The target is a DUF2249 domain-containing protein from Betaproteobacteria: MSPRDLRGLVPPEPMEIILDDVDNGSSGQQLTYVLPHFPGPLIPLLQQRKVSFDSEMLPDMSGVVLKLVLP

The starting antibody Fv, numbered sequentially along each chain: VH: EVQLVESGGGLVKPGGSLRLSCAASGFTFSSYYMHWVRQTPEKRLEWVATINIDGAYTYFPDSVKGRFTISRDNAKNSLYLQMNSLRAEDTAVYYCARGLNSDDLFGDKGLDVWGQGTTVTVSS VL: DIVMTQTPLSLSVTPGQPASISCKSSQRVSKKDLPTYLNWYLQKPGQSPQLLIYYASNRFSGVPDRFSGSGSGTDFTLKISRVEAEDVGVYYCMQSFHTPRTFGGGTKVEIK

Predicted structure:
């Protein structure tokens, strides 16, 4: 499963896409995104939705991989 | 007073290049996302480019992606638009604009300051 | 691309009378827990556009309270409760929720 790269989308569209995928996704589904930086303000919204998440810097430091597991 | 002043417009043949400049004053330029918006001869407004506060992220519609580059020099309070491979449909008045309350996740609330515009005409 | 459709294309208003402008988007420009990313701008004759309303209903600083924005989802309205001579120009809506950002086609407001 390849990550979805959202770095070309102007804010707030990356947040809309992630929240929409979370709201419409299946229990246990894994979602992976690339973002320009760690999405701090998104974290409370994911926690409200009981989503597990993890993040990792890209090797070239150009962004962050965000991995989600839906409840 | 907050002010944006565009320059660098002119007449250019199809396939040519132009570089537009926008000089900012009266505010902390480095704290704001900056944008280019153009107005066609038919008076339609079209978003052209966005750049974040330090220039690390740039955004374009598909119509100009790969042909236009946006950059900023925060030490000189200046915004630039490099336009290459110009086409007749790029003919427009080009405005620089400031984003209101810019944020890397929530975006900006709108474009609260606009310059007077600079005219680009692409014609044989 | 999200299409923003404005109606009417033009209107002619007696001073002191109300005016209403519709803007419809081809997709939603809001999401639960996010603001509604719908702006209104006025371009007076010979001038650059100026921001009137952000987040569908918030008046920008210095904008008179005779201007009000409303709507949600895909349907938005700008109202001018009592049109004045200085309100003449072209009004544009804009969505900034989806890439690319897109403007409506404009509504010309004139005094008759």
């Amino acid at each position: 499963m390849s990550p979805r790269d959202l770095r070309g989308l102007v804010p707030p569209e990356p947040m809309e896409i992630i929240l929409d995928d979370v709201d419409n996704g299946s229990s246990g589904q894994q979602l992976t995104y690339v973002l320009p930086h760690f999405p701090g303000p998104l974290i409370p919204l994911l926690q409200q939705r009981k989503v597990s998440f993890d993040s990792e810097m890209l090797p070239d430091m150009s962004g962050v991989v965000l991995k989600l597991v839906l409840p | 007073e907050v002010q944006l002043v565009e320059s660098g417009g002119g007449l250019v043949k199809p396939g040519g290049s132009l570089r537009l400049s926008c000089a900012a004053s009266g505010f902390t330029f480095s704290s704001y996302y900056m944008h280019w918006v153009r107005q066609t001869p038919e008076k339609r407004l079209e978003w052209v480019a966005t750049i974040n506060i330090d220039g690390a992220y740039t955004y374009f519609p598909d119509s100009v992606k790969g042909r236009f580059t946006i950059s900023r020099d925060n030490a000189k309070n200046s915004l630039y638009l490099q336009m290459n491979s110009l086409r007749a449909e790029d003919t427009a008045v080009y405005y620089c604009a400031r984003g209101l309350n810019s944020d890397d996740l929530f975006g900006d609330k709108g474009l609260d300051v606009w310059g007077q515009g600079t005219t680009v005409t692409v014609s044989s | 691309d999200i299409v923003m459709t404005q109606t009417p294309l033009s209107l002619s208003v007696t001073p002191g009378q109300p005016a209403s402008i519709s803007c419809k988007s081809s997709q939603r420009v809001s999401k639960k827990d996010l603001p509604t990313y719908l702006n209104w701008y006025l371009q007076k004759p010979g001038q650059s556009p100026q921001l009137l309303i952000y987040y569908a209903s918030n008046r920008f600083s210095g904008v008179p309270d005779r201007f009000s924005g409303s709507g949600s989802g895909t349907d938005f309205t700008l109202k001018i409760s009592r049109v004045e001579a200085e309100d003449v120009g072209v009004y544009y809506c804009m969505q900034s929720f989806h890439t690319p950002r897109t403007f409506g086609g404009g509504t010309k407001v004139e005094i008759k």

Every structure and binding outcome here is computed, and none is measured.

The first step is VL Y37→V, at a tyrosine resting against target P12. The model suggests that this leaves affinity about where it was, so the starting design remains the baseline. Valine still reaches P12, so the ring appears dispensable here.

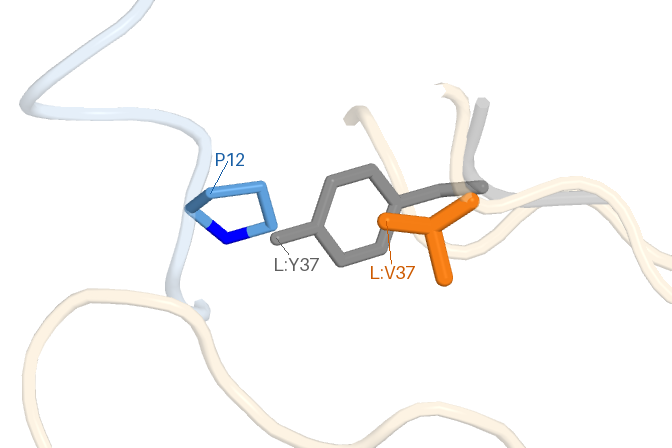
VL Y37→V beside target P12, with the old side chain gray, the new one orange and the target blue. Here and below, any dashes link polar atoms that lie close in one sampled model; a bond that most other predictions lack is treated as absent in the text.

VH Y57→D replaces a tyrosine that lies against target P36 and hydrogen-bonds to its backbone. The change is predicted to strengthen the interaction and joins the baseline. Aspartate instead touches and hydrogen-bonds to target H37, whose imidazole probably suits a short carboxylate partner.

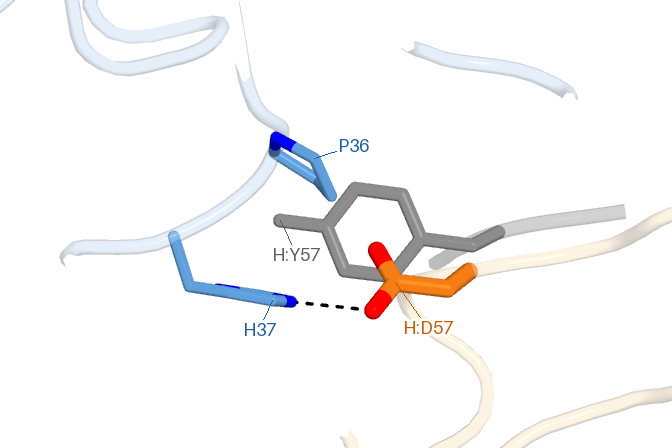
VH Y57→D with target P36 and H37.

VH Y59→T + VL F97→N removes two rings, the first covering target G8 through P11 and the second touching target P12 and E16. Predicted engagement falls far below the baseline, and both changes are dropped. The model cannot place this binder reliably, so lost aromatic packing is only a possible explanation.

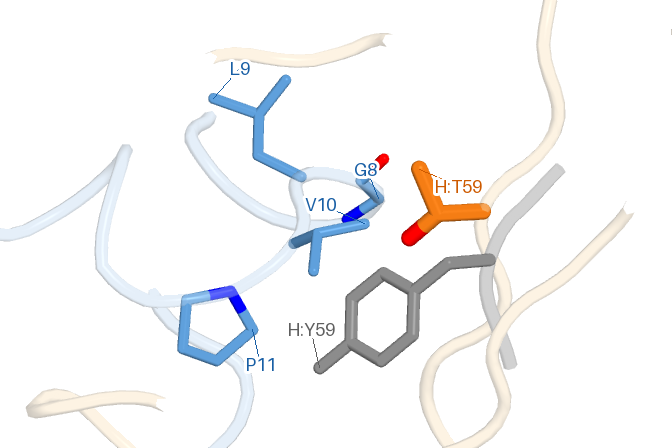
VH Y59→T with target G8, L9, V10 and P11.

VH F106→K + VL K31→R alters a phenylalanine against target M15 and P41, and a lysine that touches target L19 and forms salt bridges with D20 and D23. The variant is a stronger predicted binder and becomes the baseline. Arginine keeps both bridges and adds target E16, despite nearing the positive R49, while the new lysine only grazes the target. Arginine's broad charged group may suit this acidic helix, but neither change is tested alone.

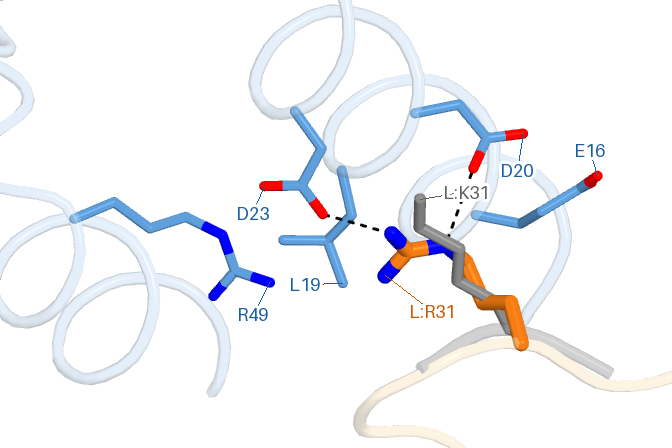
VL K31→R with target E16, L19, D20, D23 and R49.

VL R101→Y replaces an arginine touching target V10. With it, the modelled complex seems far more loosely bound, and the baseline stands. Tyrosine keeps V10 and hydrogen-bonds to the target P11 backbone, but VL T99 loses its contact with target L9 and its bond to the V10 backbone. Disturbing that neighbor may cost more than the new bond supplies.

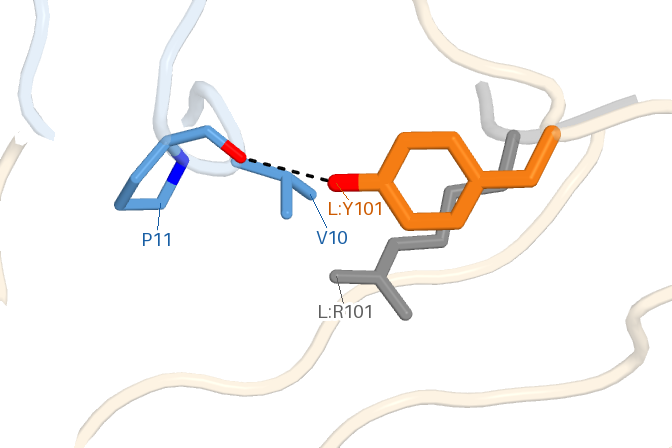
VL R101→Y with target V10 and P11.

VH L105→F + VL R101→Y pairs the same change near target V10 with one at a leucine touching target M15, P39, P41 and L42. The model suggests higher affinity, and both enter the baseline. Phenylalanine gives up L42 but adds target L35, H37 and F38, while tyrosine again bonds to the P11 backbone. Only the phenylalanine distinguishes this variant from the previous one, so its wider packing likely drives the recovery. Whether the tyrosine now helps is unknown.

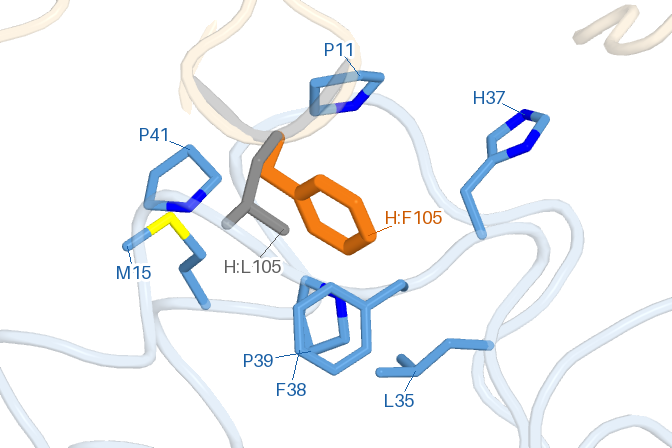
VH L105→F with target M15, L35, H37, F38, P39 and P41.

VL R31→Y + VL S96→D changes the arginine bridging target D20 and D23 and a serine grazing target P11 and P12. The pair is predicted to weaken the interaction greatly and is discarded. Tyrosine hydrogen-bonds to D20 but cannot form salt bridges, and aspartate finds no lasting partner. A more negative binder plausibly suits the acidic helix less well.

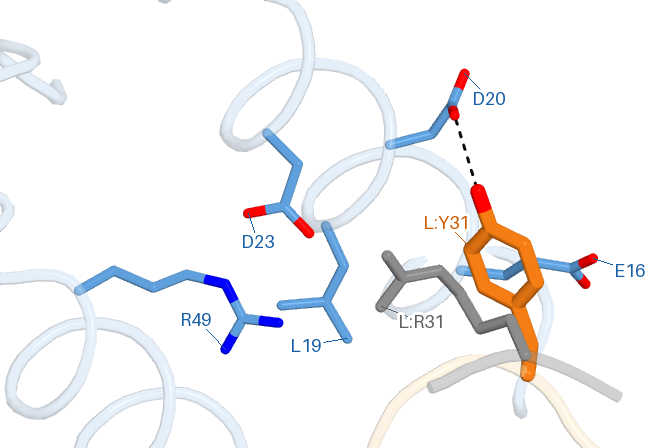
VL R31→Y with target E16, L19, D20, D23 and R49.

VH K106→T + VL Y37→W changes residues touching target P41 and P12, respectively. Computed engagement is sharply reduced, so the baseline holds. Both contacts survive and threonine adds target M15, but VH F105 trades target H37 and F38 for P14 and L42. That shift may be the cost, and either change could cause it.

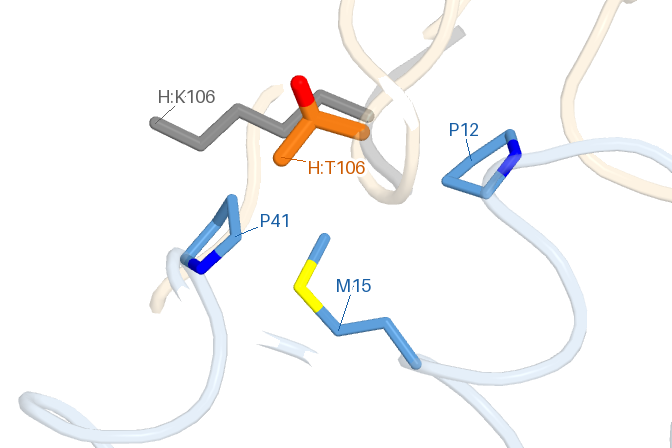
VH K106→T with target P12, M15 and P41.

VH Y59→F + VL S96→G trims the tyrosine over target G8 through P11 and the serine near target P11 and P12. This variant is a much weaker predicted binder and is set aside. Phenylalanine retains only L9 and V10, glycine skims P12, and VH D57 loses target H37. The tyrosine hydroxyl may help seat the binder, though glycine's flexibility could also matter.

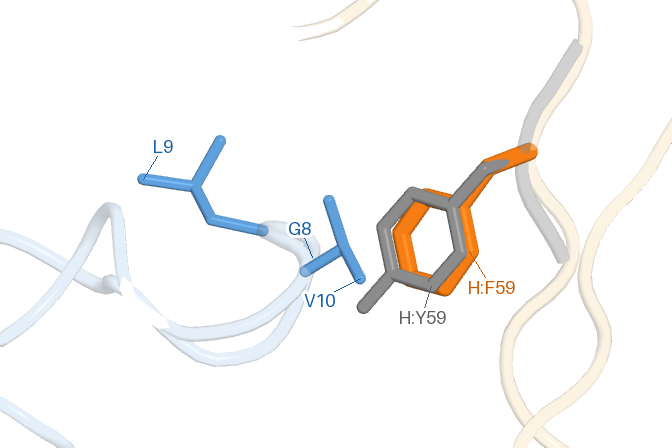
VH Y59→F with target G8, L9 and V10, the old binder overlaid on the new pose.

VL T99→H + VL Y101→P replaces a threonine hydrogen-bonded to target V10 and E13 and the tyrosine bonded to target P11. The modelled complex seems more loosely bound, and neither change is kept. Histidine preserves the bonds involving backbone but loses the side-chain bond to E13, and proline offers P11 no donor. VL R31 also loses its bridge to target D20, so a thinner polar network is the likely cause.

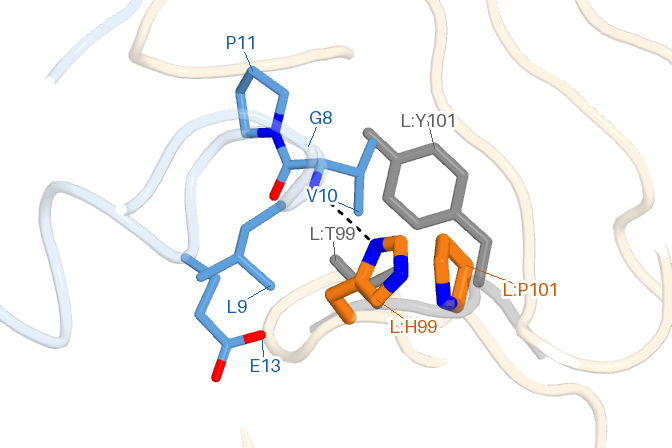
VL T99→H + VL Y101→P with target G8 through P11 and E13.

VL D33→I + VL F97→Y changes an aspartate that touches target L45 and pairs with R49, and the ring against target P12 and E16. The model suggests far lower affinity, and the baseline stays. No dependable pose emerges to explain this, although isoleucine cannot supply the salt bridge.

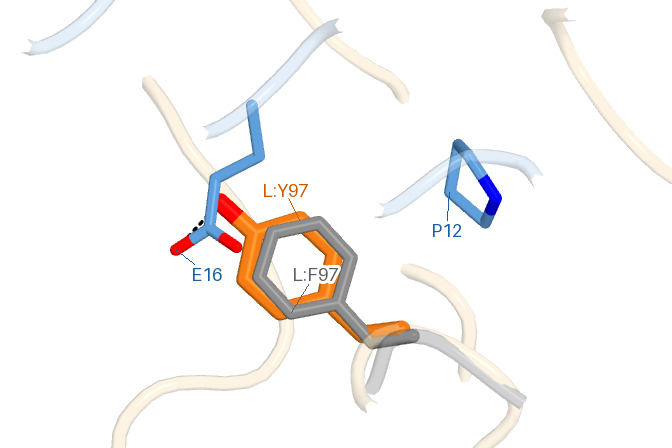
VL F97→Y with target P12 and E16.

VH D57→Q + VL Y101→P replaces the hydrogen-bond partners of target H37 and P11. The pair is expected to weaken the interaction and is dropped. Glutamine settles against target P36, and proline only brushes target V10. Losing both bonds probably contributes.

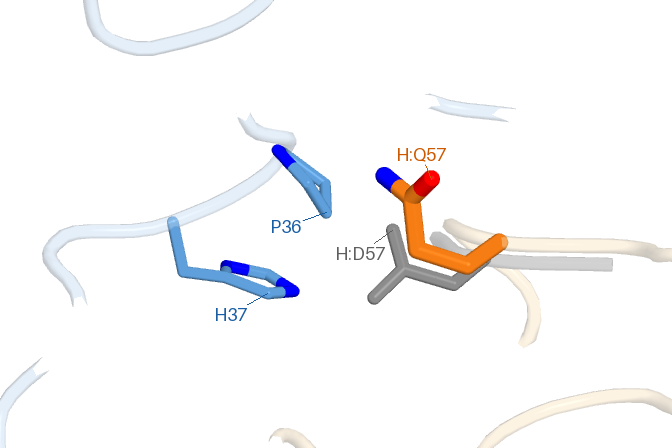
VH D57→Q with target P36 and H37.

VH Y59→N changes only the tyrosine spanning target G8 through P11. Predicted engagement is greatly reduced, so tyrosine stays. Asparagine reaches just V10, while VH W47 loses that residue and VH D57 loses target H37. The tyrosine seems both to cover the loop and to keep its neighbors in position.

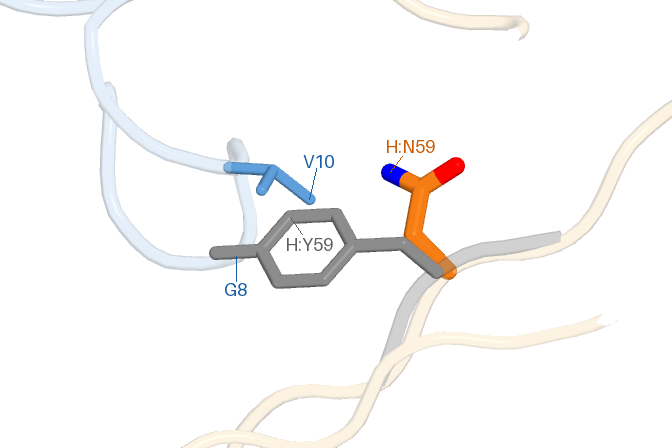
VH Y59→N with target G8 and V10, the old binder overlaid on the new pose.

VH D57→F replaces the aspartate bonded to target H37. The variant is a far weaker predicted binder and is not kept. The ring lies against target R7 and P36 instead, and VL T99 loses its bond to target V10. Nonpolar bulk apparently cannot substitute for the H37 bond.

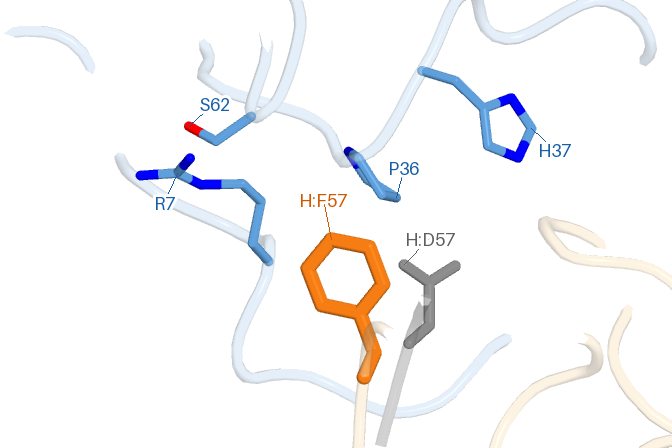
VH D57→F with target R7, P36, H37 and S62.

VH D57→G + VL Y37→V shrinks the residues touching target H37 and P12. The modelled complex seems much more loosely bound, leaving the baseline unchanged. Neither new residue holds a consistent contact. Valine makes little difference in the first step, which points toward the glycine, although the surrounding design now differs.

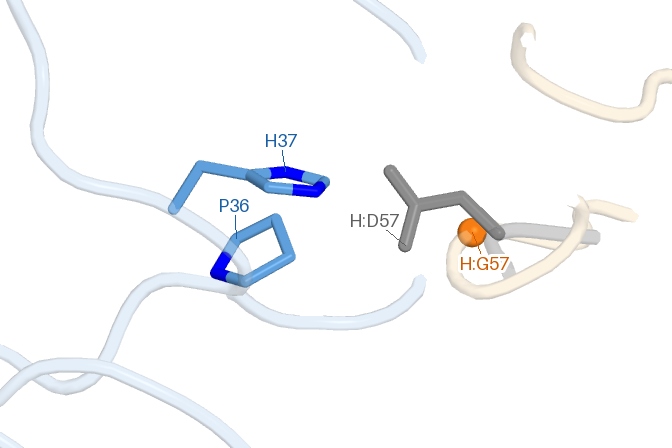
VH D57→G with target P36 and H37.

VH Y59→K + VL F97→L replaces the ring over target G8 through P11 and the ring against target P12 and E16. The model suggests much lower affinity, and both changes are discarded. Lysine keeps only V10, leucine keeps only P12, and VH D57 again loses target H37. Reduced coverage by either residue could be responsible.

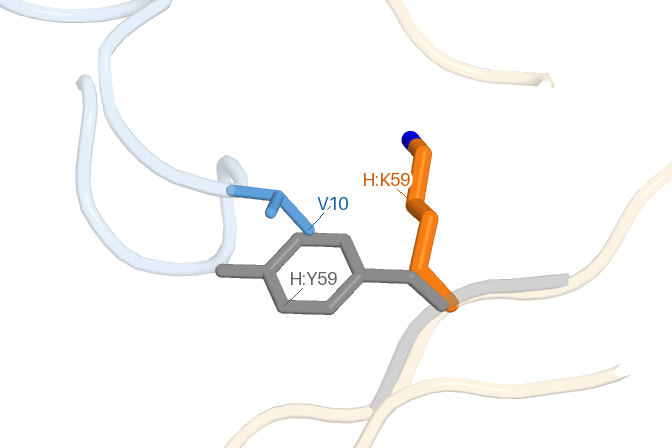
VH Y59→K with target V10, the old binder overlaid on the new pose.

The best design, predicted to bind far better than the start, carries VH Y57→D + VH L105→F + VH F106→K + VL K31→R + VL R101→Y: VH: EVQLVESGGGLVKPGGSLRLSCAASGFTFSSYYMHWVRQTPEKRLEWVATINIDGADTYFPDSVKGRFTISRDNAKNSLYLQMNSLRAEDTAVYYCARGLNSDDFKGDKGLDVWGQGTTVTVSS VL: DIVMTQTPLSLSVTPGQPASISCKSSQRVSRKDLPTYLNWYLQKPGQSPQLLIYYASNRFSGVPDRFSGSGSGTDFTLKISRVEAEDVGVYYCMQSFHTPYTFGGGTKVEIK

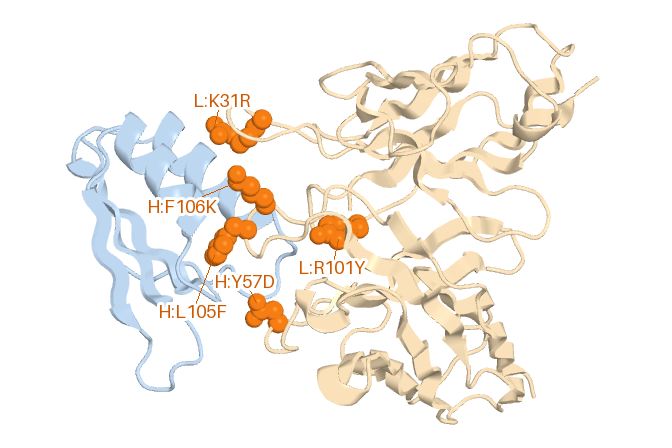
The final complex, with the target pale blue, the binder pale orange and side chains that differ from the start as orange spheres.

The predictions favor aromatic cover on two target loops: tyrosine at VH 59 over G8 through P11, and phenylalanine at VH 105 against the stretch from L35 to P41 and nearby M15. They favor aspartate at VH 57 to hydrogen-bond with target H37. On the less direct evidence of paired changes, they also favor arginine at VL 31 facing target D20 and D23, aspartate at VL 33 facing target R49, phenylalanine at VL 97 over target P12, and threonine at VL 99 bonding to target V10 and E13. Tyrosine at VL 101 fares well only alongside VH F105. The predictions argue against trimming VH Y59, giving up the H37 bond for bulk, or removing positive charge opposite the target's acidic helix.